The target is the HicA protein: MTVFKSRKVVSSLKRKGFVEEPRDHMTYTLCDEDGKLTTIWTKVSHNGQDINKYLIKQMSNQTRLSKEDFEDLINCPLSKEMYYKKLRDKGLL

The starting binder is a nanobody, numbered sequentially rather than by an antibody scheme: QVQLVESGGGSAQPGGSLRLSCAVSGSIDNAYFIGWFRQAPGKQRELVARIFVSSGSTNYADSVKGRFTISRDNGWNTVYLQSNSLKPEDSAVYYCNVARQDPETGTNYFYWGQGTQVTVSS

Computed backbone of the complex, before any changes:
Amino acid sequence: MTVFKSRKVVSSLKRKGFVEEPRDHMTYTLCDEDGKLTTIWTKVSHNGQDINKYLIKQMSNQTRLSKEDFEDLINCPLSKEMYYKKLRDKGLL
Amino acid sequence: QVQLVESGGGSAQPGGSLRLSCAVSGSIDNAYFIGWFRQAPGKQRELVARIFVSSGSTNYADSVKGRFTISRDNGWNTVYLQSNSLKPEDSAVYYCNVARQDPETGTNYFYWGQGTQVTVSS
Repeated sequence: MTVFKSRKVVSSLKRKGFVEEPRDHMTYTLCDEDGKLTTIWTKVSHNGQDINKYLIKQMSNQTRLSKEDFEDLINCPLSKEMYYKKLRDKGLL
Repeated sequence: QVQLVESGGGSAQPGGSLRLSCAVSGSIDNAYFIGWFRQAPGKQRELVARIFVSSGSTNYADSVKGRFTISRDNGWNTVYLQSNSLKPEDSAVYYCNVARQDPETGTNYFYWGQGTQVTVSS
């Protein structure tokens, strides 16, 4: 089962259009193609814990992706442009 | 179970001000943030300002920084948006919202008010 290092997830989210906001948790909100913050957001704990299968499922739901597509978002096969297209196809952008 | 009712919208001239209010009734348990989004015709809703419930920290869209101020009363019964130096680009329906996260599944969901129209003449 896939486990991600927190730093990899954070780095990938920022490359794929999410804007970081440090609060109680690190909050990541998706920015659209016009630079506007959307309703799509996820969070990562400050403690640097690994992102296990449970958290992967939660984050995939929060980013509106299947688990497999979320893993591809983090591992890079799913580009920012492909992610935006999936969201537009779902009517979320 | 939360209900949100916006008020204070209306017409303004460029450079003017409006104070938006959101009456919040019901429980805000598990609320992550409470804030304001806006939607212009043909556009998606965009964040304007929000307050993170746990920390009290605020977050603003770049387009409104320095012009808009979000605030709330101590009991979270009312959330305000003081909207100064208004521009025609600020014209939109403004929605109060509560963002919650299910503590067991992590599912994000939003509750919305009915919206209040802000129109800034060009």

The site spans target strand residues T27, T29, W41 and K43, loop residues E21 to D24, K36 to T39 and L93, and helical Q58 and Q62. Initially, the binder's CDR1 and CDR3 gather around target W41, CDR2 faces the E21 to D24 loop, and the framework meets K36, L37, T39 and L93. All structures and outcomes here are computed, not measured. Each trial mutates the incumbent, the best design so far.

Q: In trial 1, do F52Y and Q101K improve predicted binding?

A: No, it declines sharply. Binder F52 in CDR2 packs against target R23, while Q101 in CDR3 rests on target W41 and hydrogen-bonds to target K43. The variant has no reliable pose. A lysine might repel that K43, but the tyrosine could also contribute.

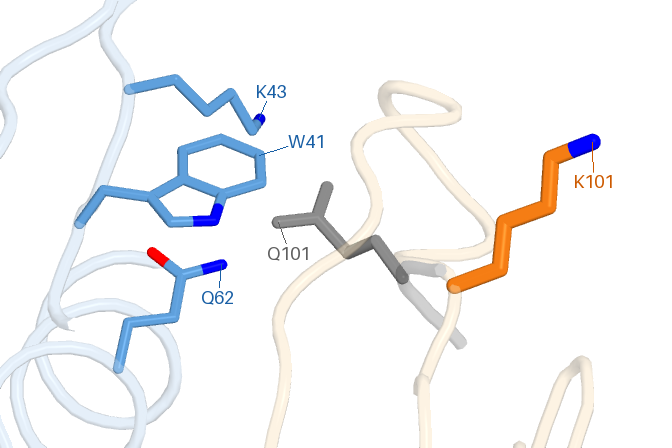
Q101K beside target W41, K43 and Q62, with old side chains gray, new ones orange and target residues blue. Here and below, any dashes link polar atoms that lie close in one sampled model; some don't hold up in repeat predictions, and the text doesn't count them.

Q: Imagine Y32I, T105R and G106Y for trial 2. How does predicted affinity compare?

A: It is much lower, and the binder cannot be placed with confidence. Isoleucine cannot make the hydrogen bond from CDR1's Y32 to target T27. In CDR3, T105 only grazes target Q58, but G106 bonds through its backbone to target Q62, where tyrosine may not fit.

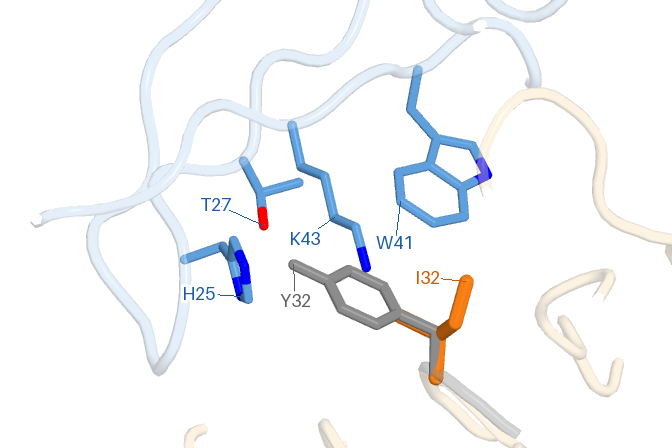
Y32I on the incumbent's pose, with target T27, W41 and K43.

Q: Do F33W, Q101S and F110Y raise predicted binding in trial 3?

A: They don't; they lower it greatly, leaving the pose uncertain. All three original side chains lie against target W41, and F110 also covers target T39. Enlarging two rings while shortening the glutamine may spoil the fit around that tryptophan.

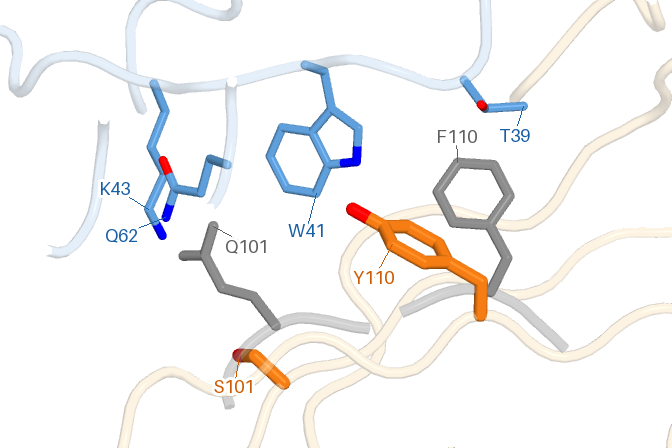
F110Y and Q101S on the incumbent's pose, with target T39, W41 and K43.

Q: With Y32I and Q101Y, is trial 4 expected to hold the target more firmly?

A: No, far less firmly, and no dependable pose emerges. Both original residues touch target W41 and K43, and each makes a hydrogen bond. Replacing both plausibly costs polar contacts that greasier side chains cannot repay.

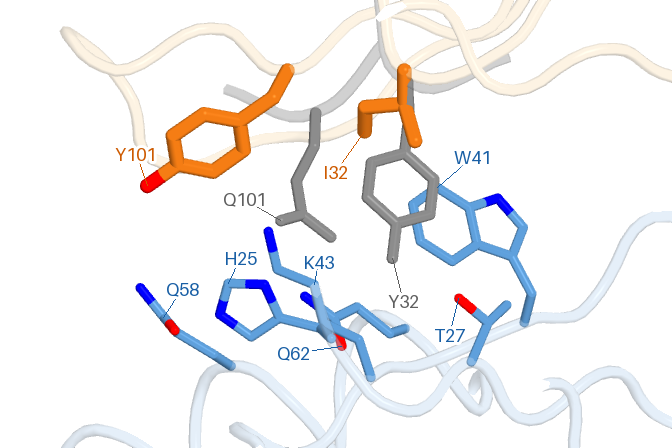
Y32I and Q101Y on the incumbent's pose, with target T27, W41 and K43.

Q: In trial 5, do Y32T, F52N and E104V improve predicted binding?

A: Yes, it improves, and this variant becomes the incumbent. Binder T32 still packs on target W41 and K43, but hydrogen-bonds to K43 instead of T27, against which binder F33 now settles. N52 exchanges packing on target R23 for a hydrogen bond to D24, suiting an amide to this charged loop. V104 keeps a backbone bond to target Y54 and adds one to Q58.

Binder R50 and N59 gain packing on target T29 and L37 respectively, while some framework contacts with target K36, L37 and L93 lapse. No single mutation can claim the gain.

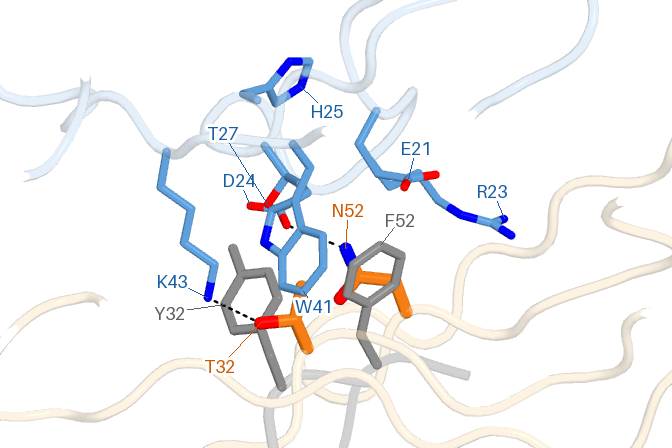
Y32T and F52N among target R23, D24, T27, W41 and K43.

Q: Suppose trial 6 differs from the incumbent only by S54Y and N108W. How does modelled affinity compare?

A: It is far lower, with no trustworthy pose. Binder S54 now just brushes target D24, but N108 in CDR3 packs on target W41 and hydrogen-bonds to its backbone. Tryptophan is probably too bulky to reproduce that close fit.

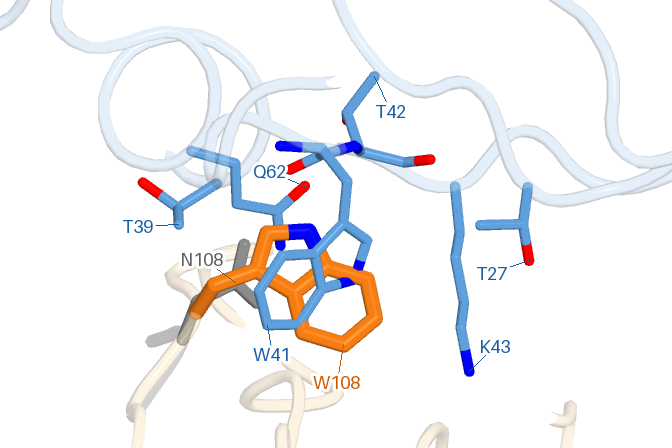
N108W on the incumbent's pose, with target T39, W41, K43 and Q62.

Q: Do S57K and A99Y raise predicted binding in trial 7?

A: They don't; it falls steeply and the pose is unresolved. S57 in CDR2 skims target E21, P22 and R23, while A99 in CDR3 packs on target W41. Where a methyl group already reaches the target, a tyrosine ring may have no room.

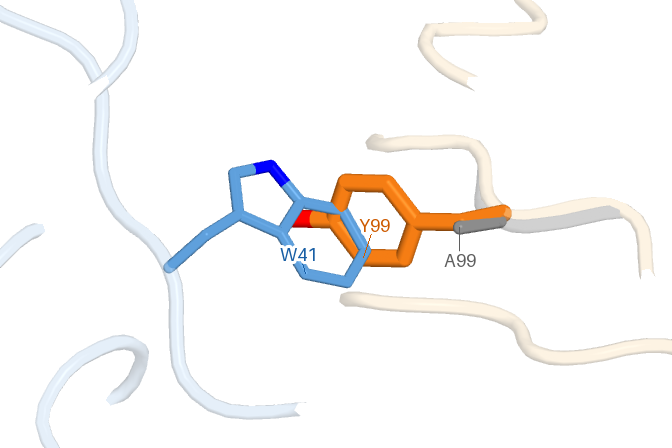
A99Y on the incumbent's pose, with target W41.

Q: Given S57K and F110D, is trial 8 predicted to grip more firmly?

A: No, much less firmly. Binder K57 packs on target E21 without forming a salt bridge, and binder N59 loses its hydrogen bond to E21. D110 gives up the phenylalanine's packing on target W41 and scarcely reaches T39. Either loss could matter, and new packing between binder N108 and target Q62 does not compensate.

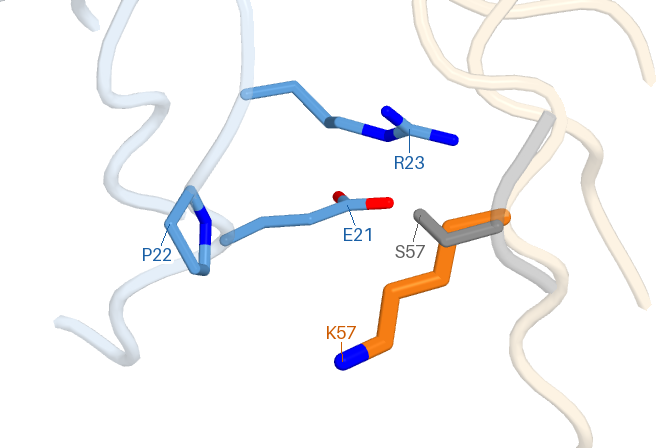
S57K beside target E21, P22 and R23.

Q: In trial 9, do G56Y, N108Y and F110W improve predicted binding?

A: No, it declines severely, without a credible pose. G56 in CDR2 lies at the edge of target R23, while binder N108 and F110 both press on target W41. Three larger side chains may crowd the interface, and the asparagine's bond to the target backbone is again at risk.

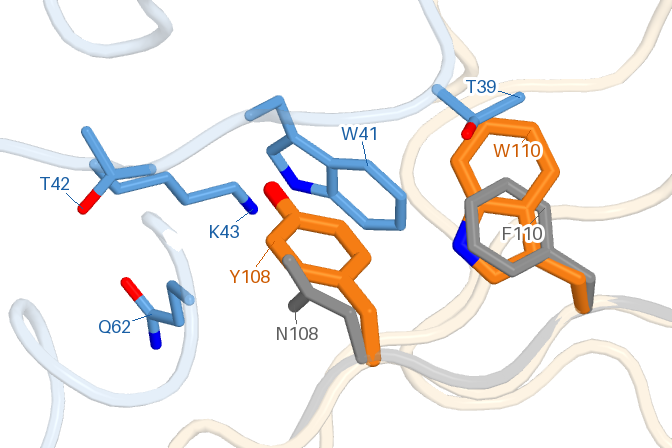
F110W and N108Y on the incumbent's pose, with target T39, W41 and Q62.

Q: Picture S54K and R100Y for trial 10. How does computed affinity compare?

A: It is roughly unchanged, so the incumbent stays. Binder S54 hardly meets target D24, and lysine finds no steady partner despite that nearby acid. At position 100 in CDR3, tyrosine only grazes target W41, as arginine does. Both positions appear peripheral.

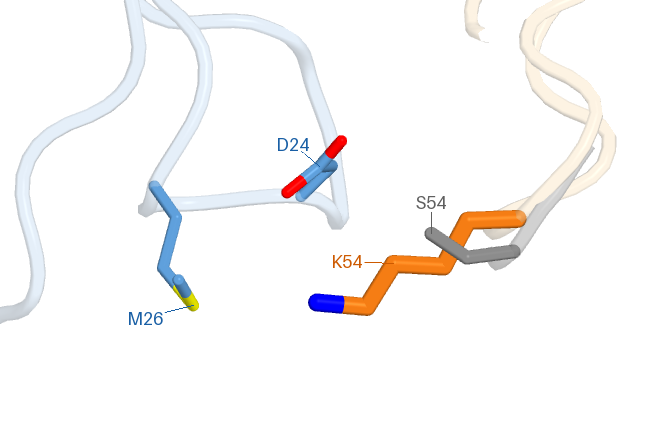
S54K near target D24 and M26.

Q: Do T32S and G106N raise predicted binding in trial 11?

A: They don't; they lower it markedly, and the binder's placement becomes unclear. Serine keeps the hydroxyl of T32 but lacks a methyl that may help it pack on target W41 and K43. Alternatively, the backbone bond to target Q62 may depend on glycine's flexibility.

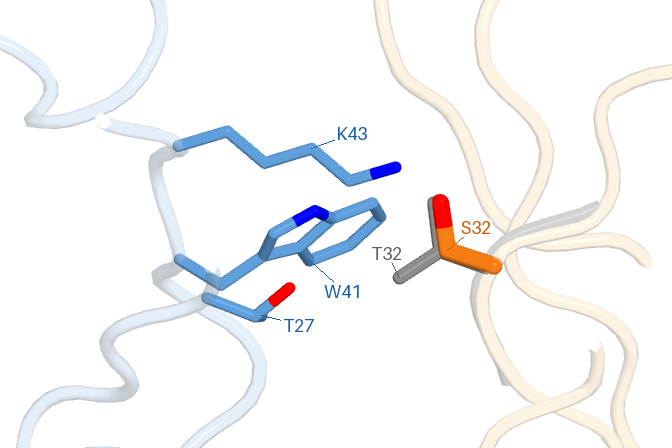
T32S on the incumbent's pose, with target T27, W41 and K43.

Q: With R50N, R100A and F110I, would trial 12 be expected to hold on more firmly?

A: No, far less firmly, and no convincing pose is found. R50 in CDR2 forms a salt bridge with target E21, and both hydrogen-bonds to and packs on target T29. Shorter, neutral asparagine is unlikely to do all this. The other mutations trim side chains near target W41 and cannot be judged separately.

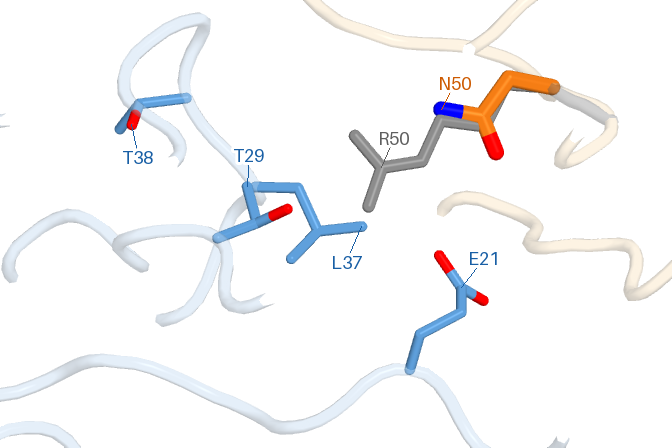
R50N on the incumbent's pose, with target E21, T29 and L37.

Q: In trial 13, do R50P, S57Y and R100P improve predicted binding?

A: No, it drops heavily, with the pose left in doubt. Proline at binder position 50 cannot bridge to target E21 or hydrogen-bond to T29, and either proline may distort the backbone. Tyrosine also adds bulk beside target P22 and R23.

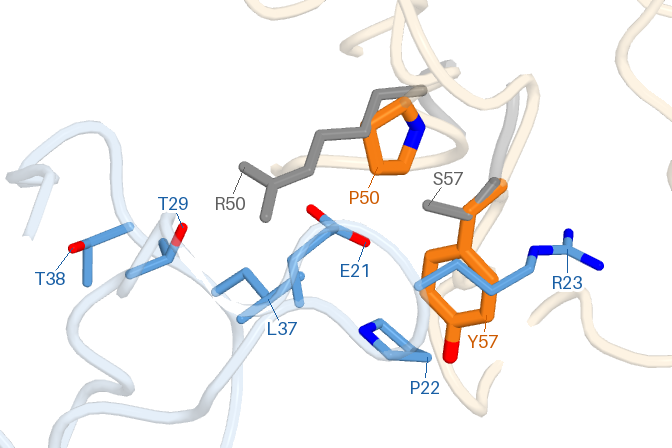
R50P and S57Y on the incumbent's pose, with target E21, P22, R23 and T29.

Q: Imagine V104E and F110I for trial 14. How does predicted affinity compare?

A: It is higher, making this the new incumbent. Binder I110 packs on target T39 and W41 as phenylalanine does, so a ring seems unnecessary. Binder N108 gains packing on target Q62, and framework W112 on target T39, perhaps because the smaller side chain lets its neighbors approach. The restored E104 loses the backbone bonds to target Y54 and Q58, suggesting they are dispensable. Since F110I also appears in trial 12, the R50N and R100A pair looks more suspect there.

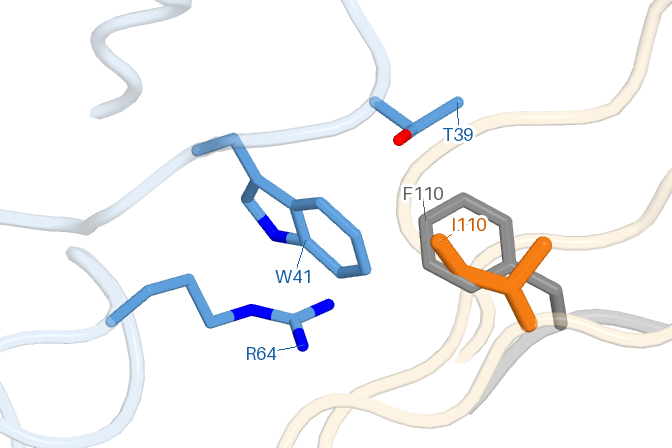
F110I beside target T39, W41 and R64.

Q: Do R100L and I110D raise predicted binding in trial 15?

A: They do, and both are carried forward. The mutated residues' own contacts do not explain it: L100 only brushes target W41, and D110 loses packing, retaining just a faint touch on target T39. The gains lie elsewhere, as binder Q44 hydrogen-bonds to the backbone of target L93, S55 packs on target R23, and Q101 on target W41. Aspartate at 110 also features in trial 8, so its effect may depend on context, or S57K may account for that decline.

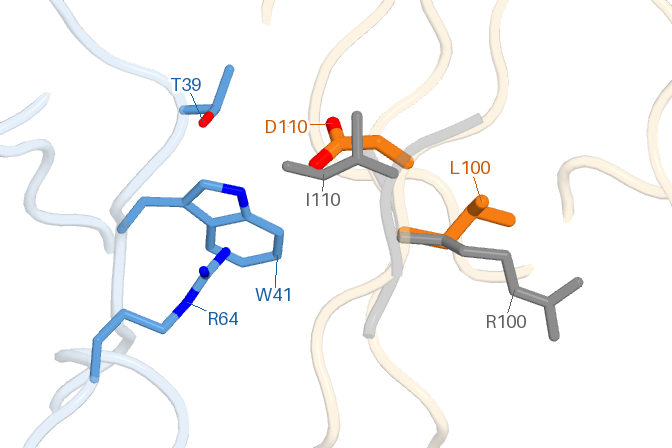
I110D and R100L near target T39, W41 and R64.

Q: With S57D, L100R and Q101P, is trial 16 predicted to hold the target more firmly?

A: No, much less firmly, and it lacks a reliable pose. Binder S57 now hydrogen-bonds to target R23 and the backbone of P22. Aspartate cannot donate such a bond to the backbone and would sit near acidic target E21. Proline may disturb the packing of binder position 101 on target W41, while L100R reverses a peripheral change.

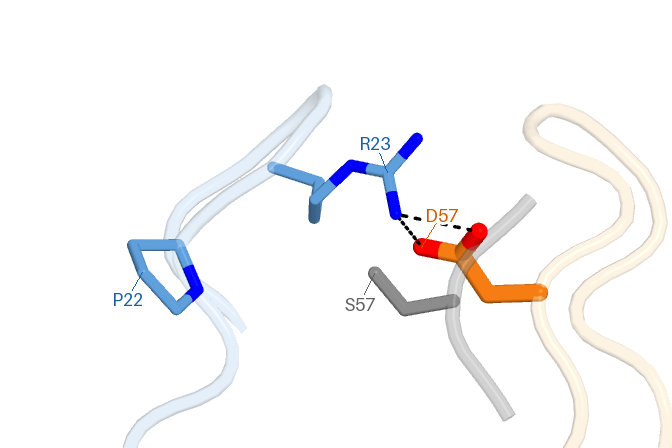
S57D on the incumbent's pose, with target P22 and R23.

The best design overall comes from trial 15. It differs from the start by Y32T, F52N, R100L and F110D, and has a confidently modelled interface and far better predicted binding: QVQLVESGGGSAQPGGSLRLSCAVSGSIDNATFIGWFRQAPGKQRELVARINVSSGSTNYADSVKGRFTISRDNGWNTVYLQSNSLKPEDSAVYYCNVALQDPETGTNYDYWGQGTQVTVSS

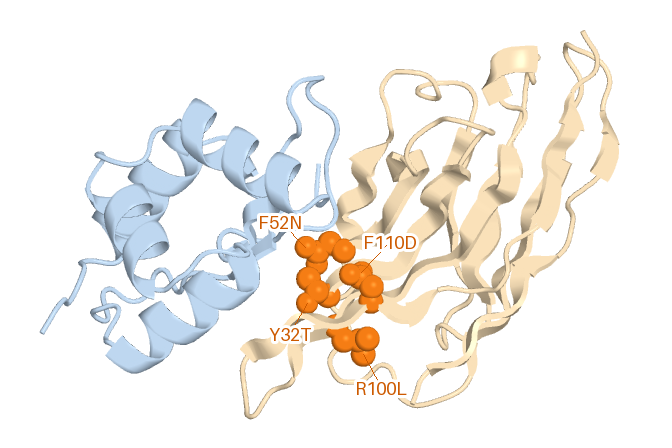
The final complex, with the target pale blue, the binder pale orange and side chains changed from the start as orange spheres.

The predictions favor a close fit around target W41, supplied by binder T32, F33, A99, Q101 and N108. That suggests a compact hydroxyl-bearing residue at 32 to bond with target K43, an aromatic at 33, a small residue at 99, glutamine at 101 and asparagine at 108 to reach the target backbone. Glycine at 106 preserves a backbone bond to target Q62.

At the target's charged loop, they favor polar partners: binder R50 for E21 and T29, N52 for E21 and D24, N59 for E21, and S57 for P22 and R23. The framework completes the surface, with F37 and W112 on target T39, L47 on L37, E46 paired with K36, and Q44 bonded to L93.

Binder positions 54, 100, 104 and 110 allow some variety, depending on the accompanying mutations. The predictions discourage larger rings around target W41, isoleucine at 32, and replacing binder R50, S57, Q101, G106 or N108. Because every trial combines mutations, these preferences remain inferences rather than isolated effects.